# Side-chain swaps in a minibinder against a bacterial pterin dehydratase

A helical surface that mixes nonpolar side chains with charged, mostly acidic ones sets a binder a chemical problem: it must cover the nonpolar groups without leaving the charges cut off from both water and partners. Here that surface belonged to a putative bacterial pterin-4-alpha-carbinolamine dehydratase, and the partner was a 78-residue minibinder.

Target sequence: MGTVDDATADVFVAAHPRWMKVSEPAALTAEFKCASFAAAMGFMTEIAIHADKLNHHPEWSNVYNRVTITLTTHDAGGLTELDLKLAEKIDAIAARNGV

Starting binder: GDDDNEFEAKIVKVDGDKLTLRAYSKKKYKNKYFFVVPKKAKKSGEAELYFLDKKKYKALKYKANVKIDGDNATVKIQ

Structure prediction before any mutation:
Amino acid sequence: MGTVDDATADVFVAAHPRWMKVSEPAALTAEFKCASFAAAMGFMTEIAIHADKLNHHPEWSNVYNRVTITLTTHDAGGLTELDLKLAEKIDAIAARNGV
Amino acid sequence: GDDDNEFEAKIVKVDGDKLTLRAYSKKKYKNKYFFVVPKKAKKSGEAELYFLDKKKYKALKYKANVKIDGDNATVKIQ
Repeated sequence: MGTVDDATADVFVAAHPRWMKVSEPAALTAEFKCASFAAAMGFMTEIAIHADKLNHHPEWSNVYNRVTITLTTHDAGGLTELDLKLAEKIDAIAARNGV
Repeated sequence: GDDDNEFEAKIVKVDGDKLTLRAYSKKKYKNKYFFVVPKKAKKSGEAELYFLDKKKYKALKYKANVKIDGDNATVKIQ
């Protein structure tokens, strides 16, 4: 699976403003503030279910009610459509959960 | 007609030479986001316009003319 080009990544983050491009390696990163620690755990658990379905998993951390998520495809050395697809799913989950 | 390829948008983000637009006119374009790279940074004139094809996760590229007036952009796709 090949990497997405820069124009695609740029248009994606323009349309999905939670996400920021970072470099070296090329990745998408976003921070989510949940209502509580338990809400953050529920949010991450729901994401995990979808990540398993895609066989594509985030790099992430949680401190109290904040979840920081980074998406990249290590084997490709950058962003692939799986990263973008998972990012969209995470945005949808966040919206559903009031995040 | 000219109406089919021209719309008004708000500039919602500026990142160096690159503009993020949210269209607010024309049913075809309203509420869609566009990424615009003017040939002359932040100036009216020729520009490259990008739109995300979510089915293929690929940017569609168009040539356009963009008139910039404050936070407003008038976009005519060529």

All structures and effects below came from a structural model and, though plausible, were not checked by experiment. Each variant was made from the current lead and compared with it. Target residues are labelled as such, and all others belong to the binder.

## Y57G

Y57G removed an aromatic side chain from strand 5. The starting design had no reliable placement on the target, so Y57 had no assignable contacts. The swap was predicted to be harmful. The variant also lacked a dependable pose, leaving the cause unclear.

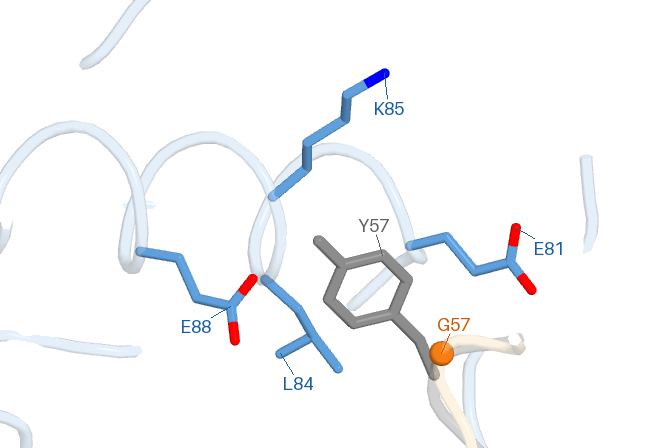
Y57G, with the old residue in gray, the new in orange, and target E81, L84, K85 and E88 in blue. Each close-up shows one of several predicted models, with close polar atoms joined by dashes; the text follows the consensus of the predictions, so the two can differ.

## Y57D

Y57D replaced the same tyrosine with a short, acidic side chain. This variant scored below the start, and its placement remained uncertain. Aspartate, like glycine, is poorly suited to strands, which may have contributed.

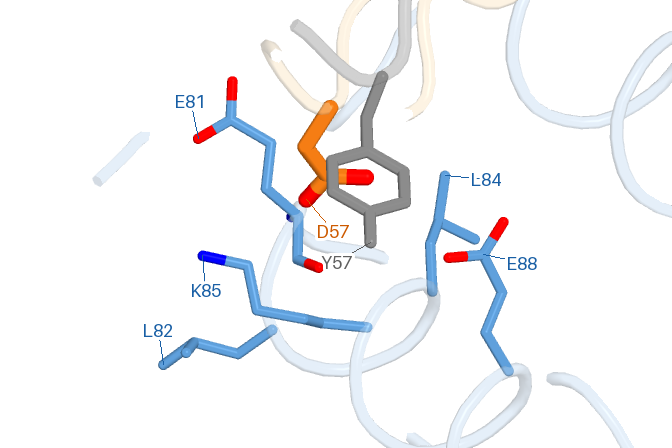
Y57D with target E81, L84, K85 and E88.

## K18I, Y50S and Y57E

These swaps removed a charge from strand 2 and aromatic rings from strands 4 and 5, all at positions without known partners. The combination was expected to hurt. No trustworthy interface emerged to explain why.

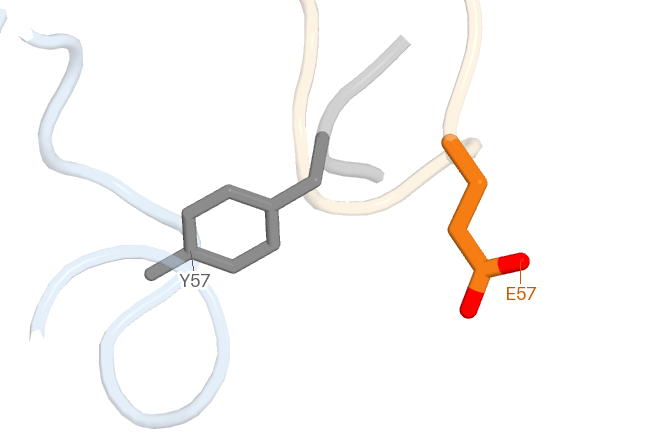
Y57E, with the old binder laid onto the new pose and no target residue near enough to draw.

## T20I, K58L and A59V

T20I on strand 2 and K58L and A59V on strand 5 made the still unplaced binder more hydrophobic. The variant scored below the start. Added nonpolar surface at these positions was not enough to settle the pose.

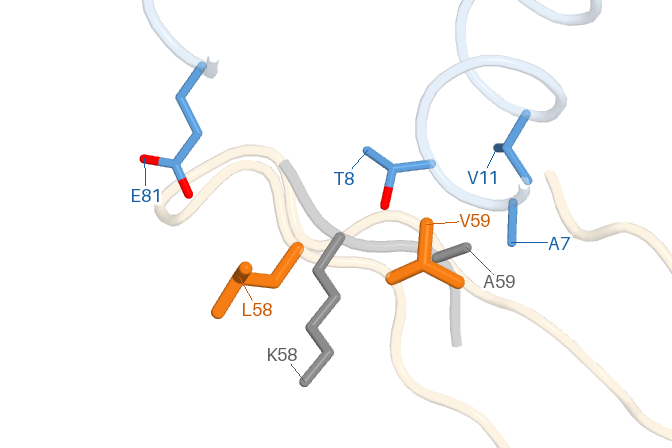
A59V and K58L with target A7, T8, V11 and E81.

## F35V, K54P and A59T

F35V shrank a side chain on strand 3, K54P put proline in a loop, and A59T added a hydroxyl to strand 5. None of the old residues had defined contacts. The set was predicted to be helpful and became the current lead.

The binder now had a credible pose, with V35 against target A7, D10 and V11, and T59 against target T8. P54 made no consistent contact. Valine may have fitted the helix better than phenylalanine, and proline may have stiffened the loop, but no swap could be credited alone.

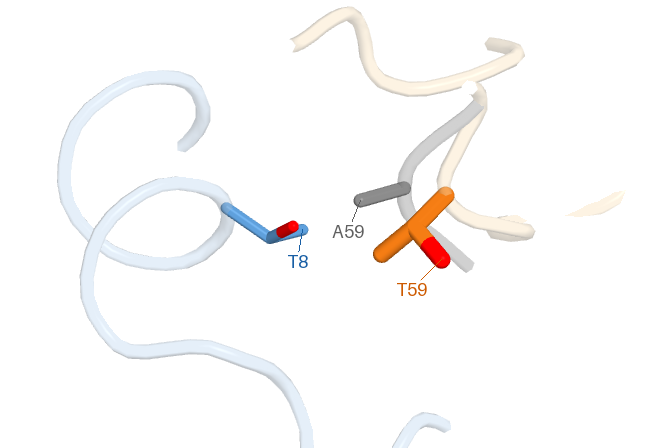
A59T beside target T8, with the old binder laid onto the new pose.

## K18R, Y57R and T59H

Arginine replaced both K18, which formed salt bridges with target D6 and D10, and Y57, which lay against target L84, K85 and E88. Histidine replaced T59 beside target T8. The variant scored far below the current lead and lost its defined pose. Although R18 kept the positive charge, R57 may have suited the nonpolar contacts poorly, and H59 may have been too large.

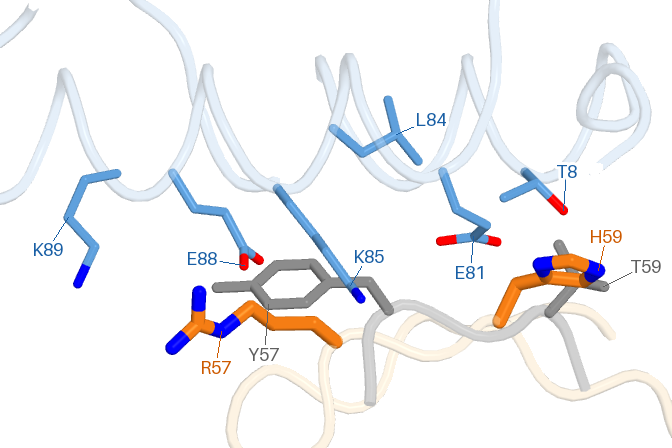
Y57R and T59H with target T8, E81, L84, K85 and E88.

## L52N

L52N put an amide on strand 4, where leucine had touched target F12 and L84. The swap was expected to hurt, and the binder could no longer be placed reliably. Because the two side chains are similar in size, the likely cause was lost hydrophobic character.

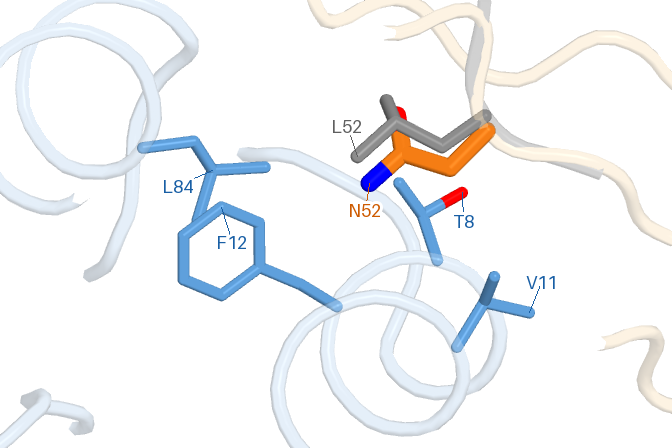
L52N with target T8, V11, F12 and L84.

## Y33M

Y33M exchanged the strand 3 tyrosine covering target A14 and A15 for a flexible side chain. It was predicted to be harmful and left the pose uncertain. Alanines expose a shallow stretch of helix, which a flat ring probably covered better than methionine could.

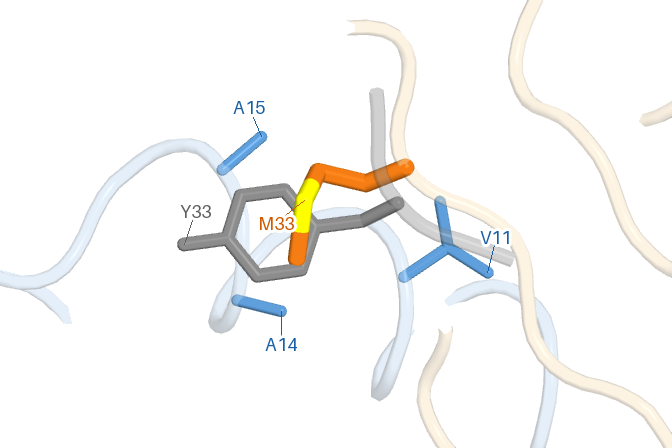
Y33M with target V11, A14 and A15.

## K18L, F34L and K61L

Leucine replaced K18, the partner of target D6 and D10, along with F34 and K61, which only grazed target V11 and D5, respectively. The variant scored far below the current lead, with no dependable pose. Losing the salt bridges was a plausible cause, though it was not isolated.

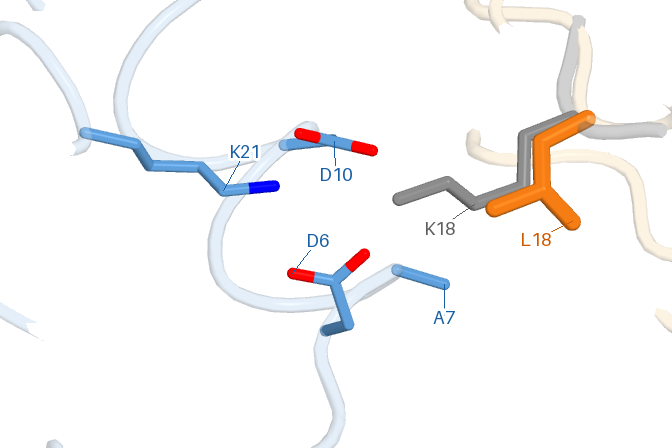
K18L laid onto the earlier pose, with target D6, A7, D10 and K21.

## V36A, Y57L and T59S

Each of these swaps shrank a side chain. V36 on strand 3 had no regular partner, Y57 rested on target L84, K85 and E88, and T59 met target T8. The variant scored far above the current lead and replaced it.

L57 and S59 kept the same partners, and A36 still had none, so the contacts did not explain the large gain. Leucine may have fitted more easily against target L84 and the aliphatic stems of its charged neighbors.

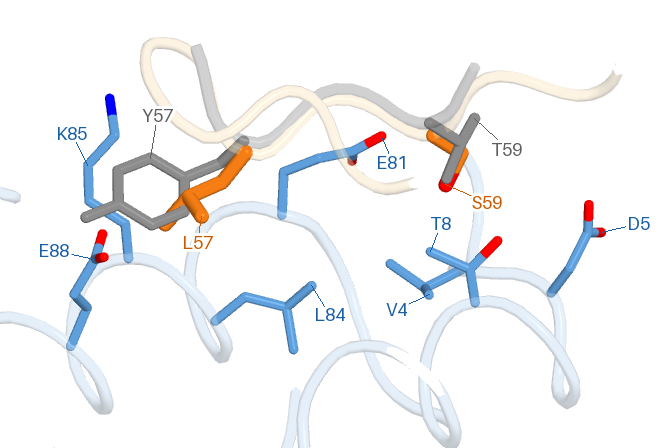
Y57L and T59S with target T8, E81, L84, K85 and E88.

## K18I, Y33S and V35I

These swaps removed the charge facing target D6 and D10, took away the ring over target A14 and A15, and enlarged the valine beside target A7, D10 and V11. Together they were predicted to be very harmful. No clear pose remained, perhaps because charge pairing and aromatic cover were lost at once.

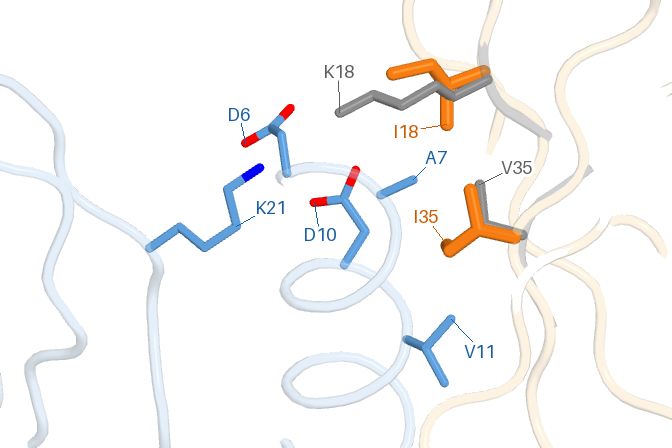
V35I and K18I laid onto the earlier pose, with target D6, A7, D10 and V11.

## Y33W, Y50I and L52K

Y33W enlarged the ring over target A14 and A15, and Y50I removed the ring against target D5 and A7. L52K added a charge where leucine now met target T8, F12 and L84. The set was expected to hurt badly, and the placement became unreliable. Lysine on that largely nonpolar patch was a likely liability, consistent with L52N.

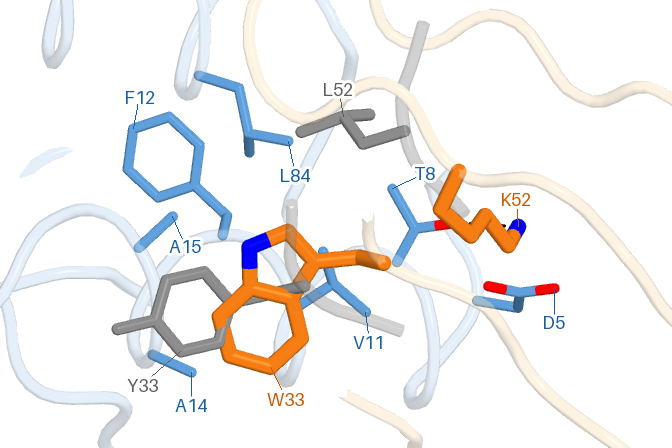
L52K and Y33W with target T8, F12, A14, A15 and L84.

## T20H, Y33L and S59Y

Before these swaps, T20 brushed target A14, Y33 covered target A14 and A15, and S59 sat against target T8. The variant scored far below the current lead and had no convincing pose. Crowding at position 59 or loss of the ring at 33 could have been responsible.

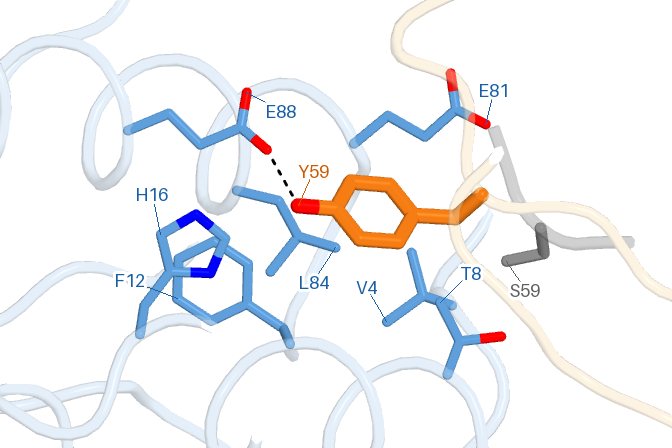
S59Y with target V4, T8, F12, E81 and L84.

## L52F

L52F put a larger, aromatic side chain where leucine touched target T8, F12 and L84. The swap was predicted to be helpful and was carried forward.

F52 kept those partners and also reached target E88, probably filling the patch more completely. Nearby, S59 left target T8 to lie against target E81 and hydrogen-bond with it, including through the backbone, while L57 lost contact with target L84. A single swap had thus rearranged its neighbors' contacts, which may have contributed to the gain.

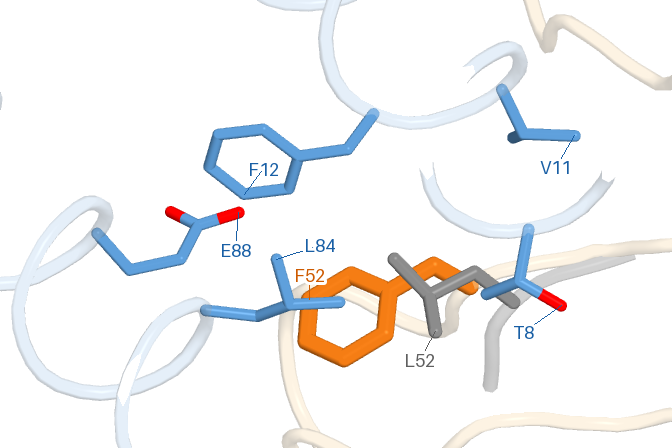
L52F with target T8, V11, F12, L84 and E88.

## Y50E

Y50E introduced a carboxylate where tyrosine rested on target D5 and A7. It was predicted to be very harmful, and no reliable pose survived. Lost ring packing, compounded by repulsion from target D5, was the likely reason.

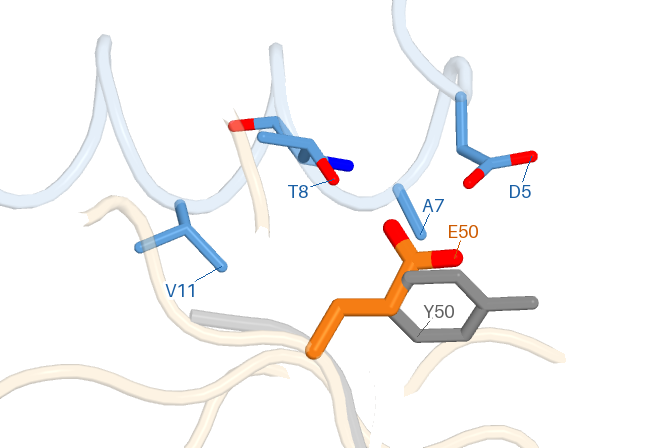
Y50E laid onto the earlier pose, with target D5, A7, T8 and V11.

## Y50I, F52Y and P54N

Y50I removed the ring beside target D5 and A7, and F52Y added a hydroxyl to the ring on target T8, F12, L84 and E88. P54N replaced a proline that skimmed target E88. The variant scored below the current lead.

I50 touched target A7 and T8, Y52 met target F12, H16 and L84, and N54 remained peripheral. K61 gained a salt bridge with target D5, but S59 lost its packing and backbone hydrogen bond with target E81. The shifted packing may have outweighed the new charge pair.

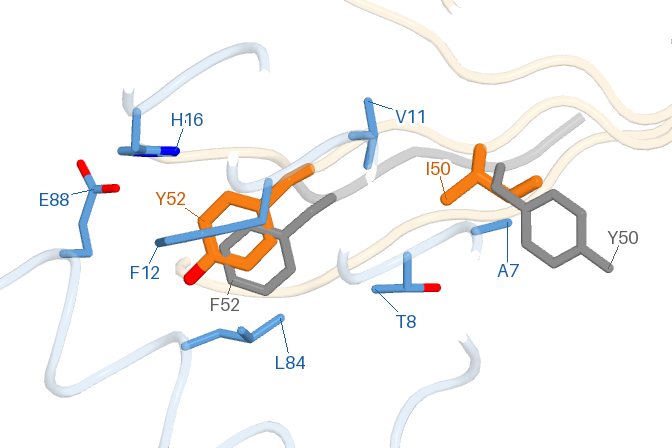
F52Y and Y50I with target A7, T8, F12, H16 and L84.

## K18Y, V35W and L57W

Large aromatics replaced K18, paired with target D6 and D10; V35, against target A7, D10 and V11; and L57, against target K85 and E88. The swaps were expected to hurt severely. The pose was no longer defined, plausibly because the salt bridges were gone and the tryptophans held the strands away from the helices.

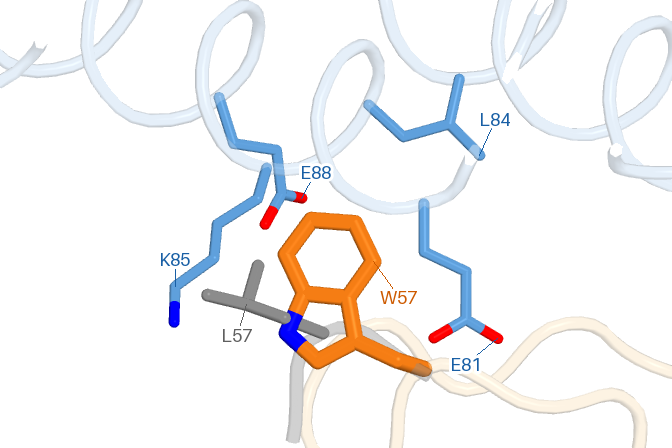
L57W with target E81, L84, K85 and E88.

## F34N, P54S and L57K

Polar residues replaced F34 and P54, which lightly touched target V11 and E88, respectively, and L57, which lay along target K85 and E88. This variant scored far below the current lead.

N34 and S54 remained marginal. K57 touched target E81 and K85 and formed a salt bridge with target E88, but S59 returned to target T8 and lost its hydrogen bonds with target E81. The new bridge apparently could not offset that loss or possible changes within the binder.

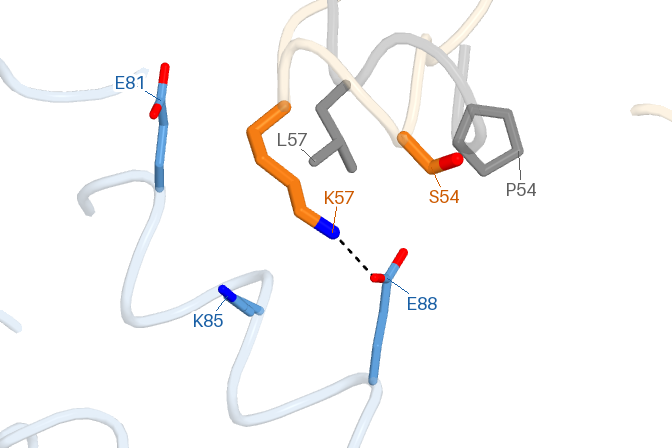
L57K and P54S with target E81, K85 and E88, the old binder laid onto the new pose.

## Y50V, F52L and L57N

These swaps reduced the nonpolar surface that Y50 presented to target D5 and A7, F52 to target T8, F12, L84 and E88, and L57 to target K85 and E88. They were predicted to be strongly harmful.

V50 retained only target A7, L52 met target T8, V11 and F12, and N57 hydrogen-bonded to target E88. S59 switched its hydrogen bonding from target E81 to target T8, and K61 formed a salt bridge with target D5. New polar contacts again seemed a poor exchange for those lost.

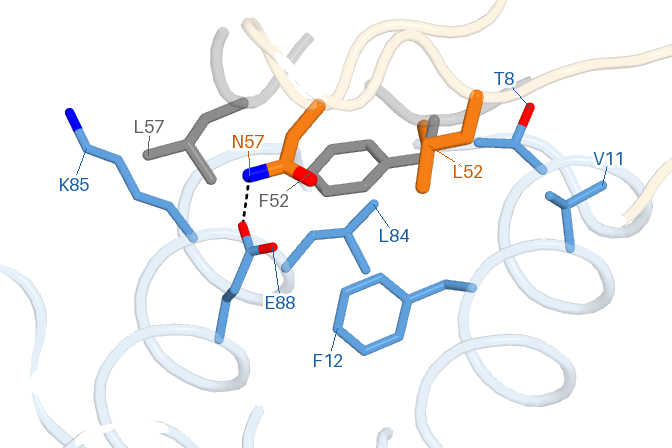
F52L and L57N with target T8, V11, F12, L84, K85 and E88.

## The design with F35V, V36A, L52F, K54P, Y57L and A59S

The best design was the lead established by L52F. It scored far above the start and had a confidently predicted interface.

Final binder: GDDDNEFEAKIVKVDGDKLTLRAYSKKKYKNKYFVAVPKKAKKSGEAELYFFDPKKLKSLKYKANVKIDGDNATVKIQ

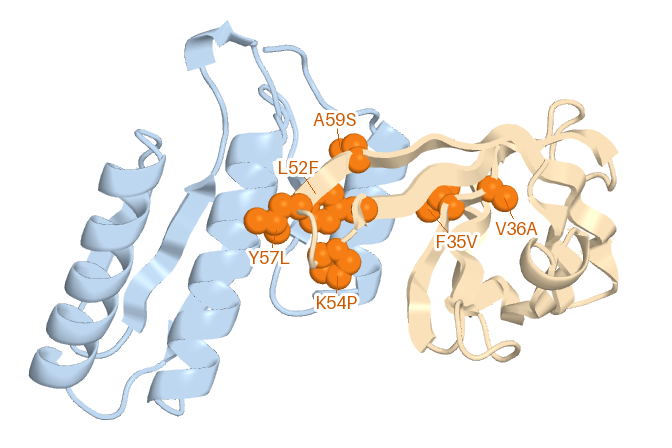
The final complex, with the target in pale blue, the binder in pale orange, and side chains that differ from the start as orange spheres.

The predictions favored strands that laid well-sized nonpolar side chains across the target's helices. Single swaps gave the clearest support: phenylalanine at 52 against target F12 and L84, tyrosine at 33 over target A14 and A15, and tyrosine at 50 beside target D5 and A7. Combined swaps suggested compact valine at 35, leucine at 57, a small hydroxyl-bearing residue at 59 able to reach target E81, and lysine at 18 to pair with target D6 and D10, despite the nearby positive charge of target K21.

The predictions disfavored polar residues at 52, an acid at 50 and, less certainly, bulky rings at 35, 57 and 59. Extra salt bridges did not rescue variants that had also disturbed the packing and the contact with target E81.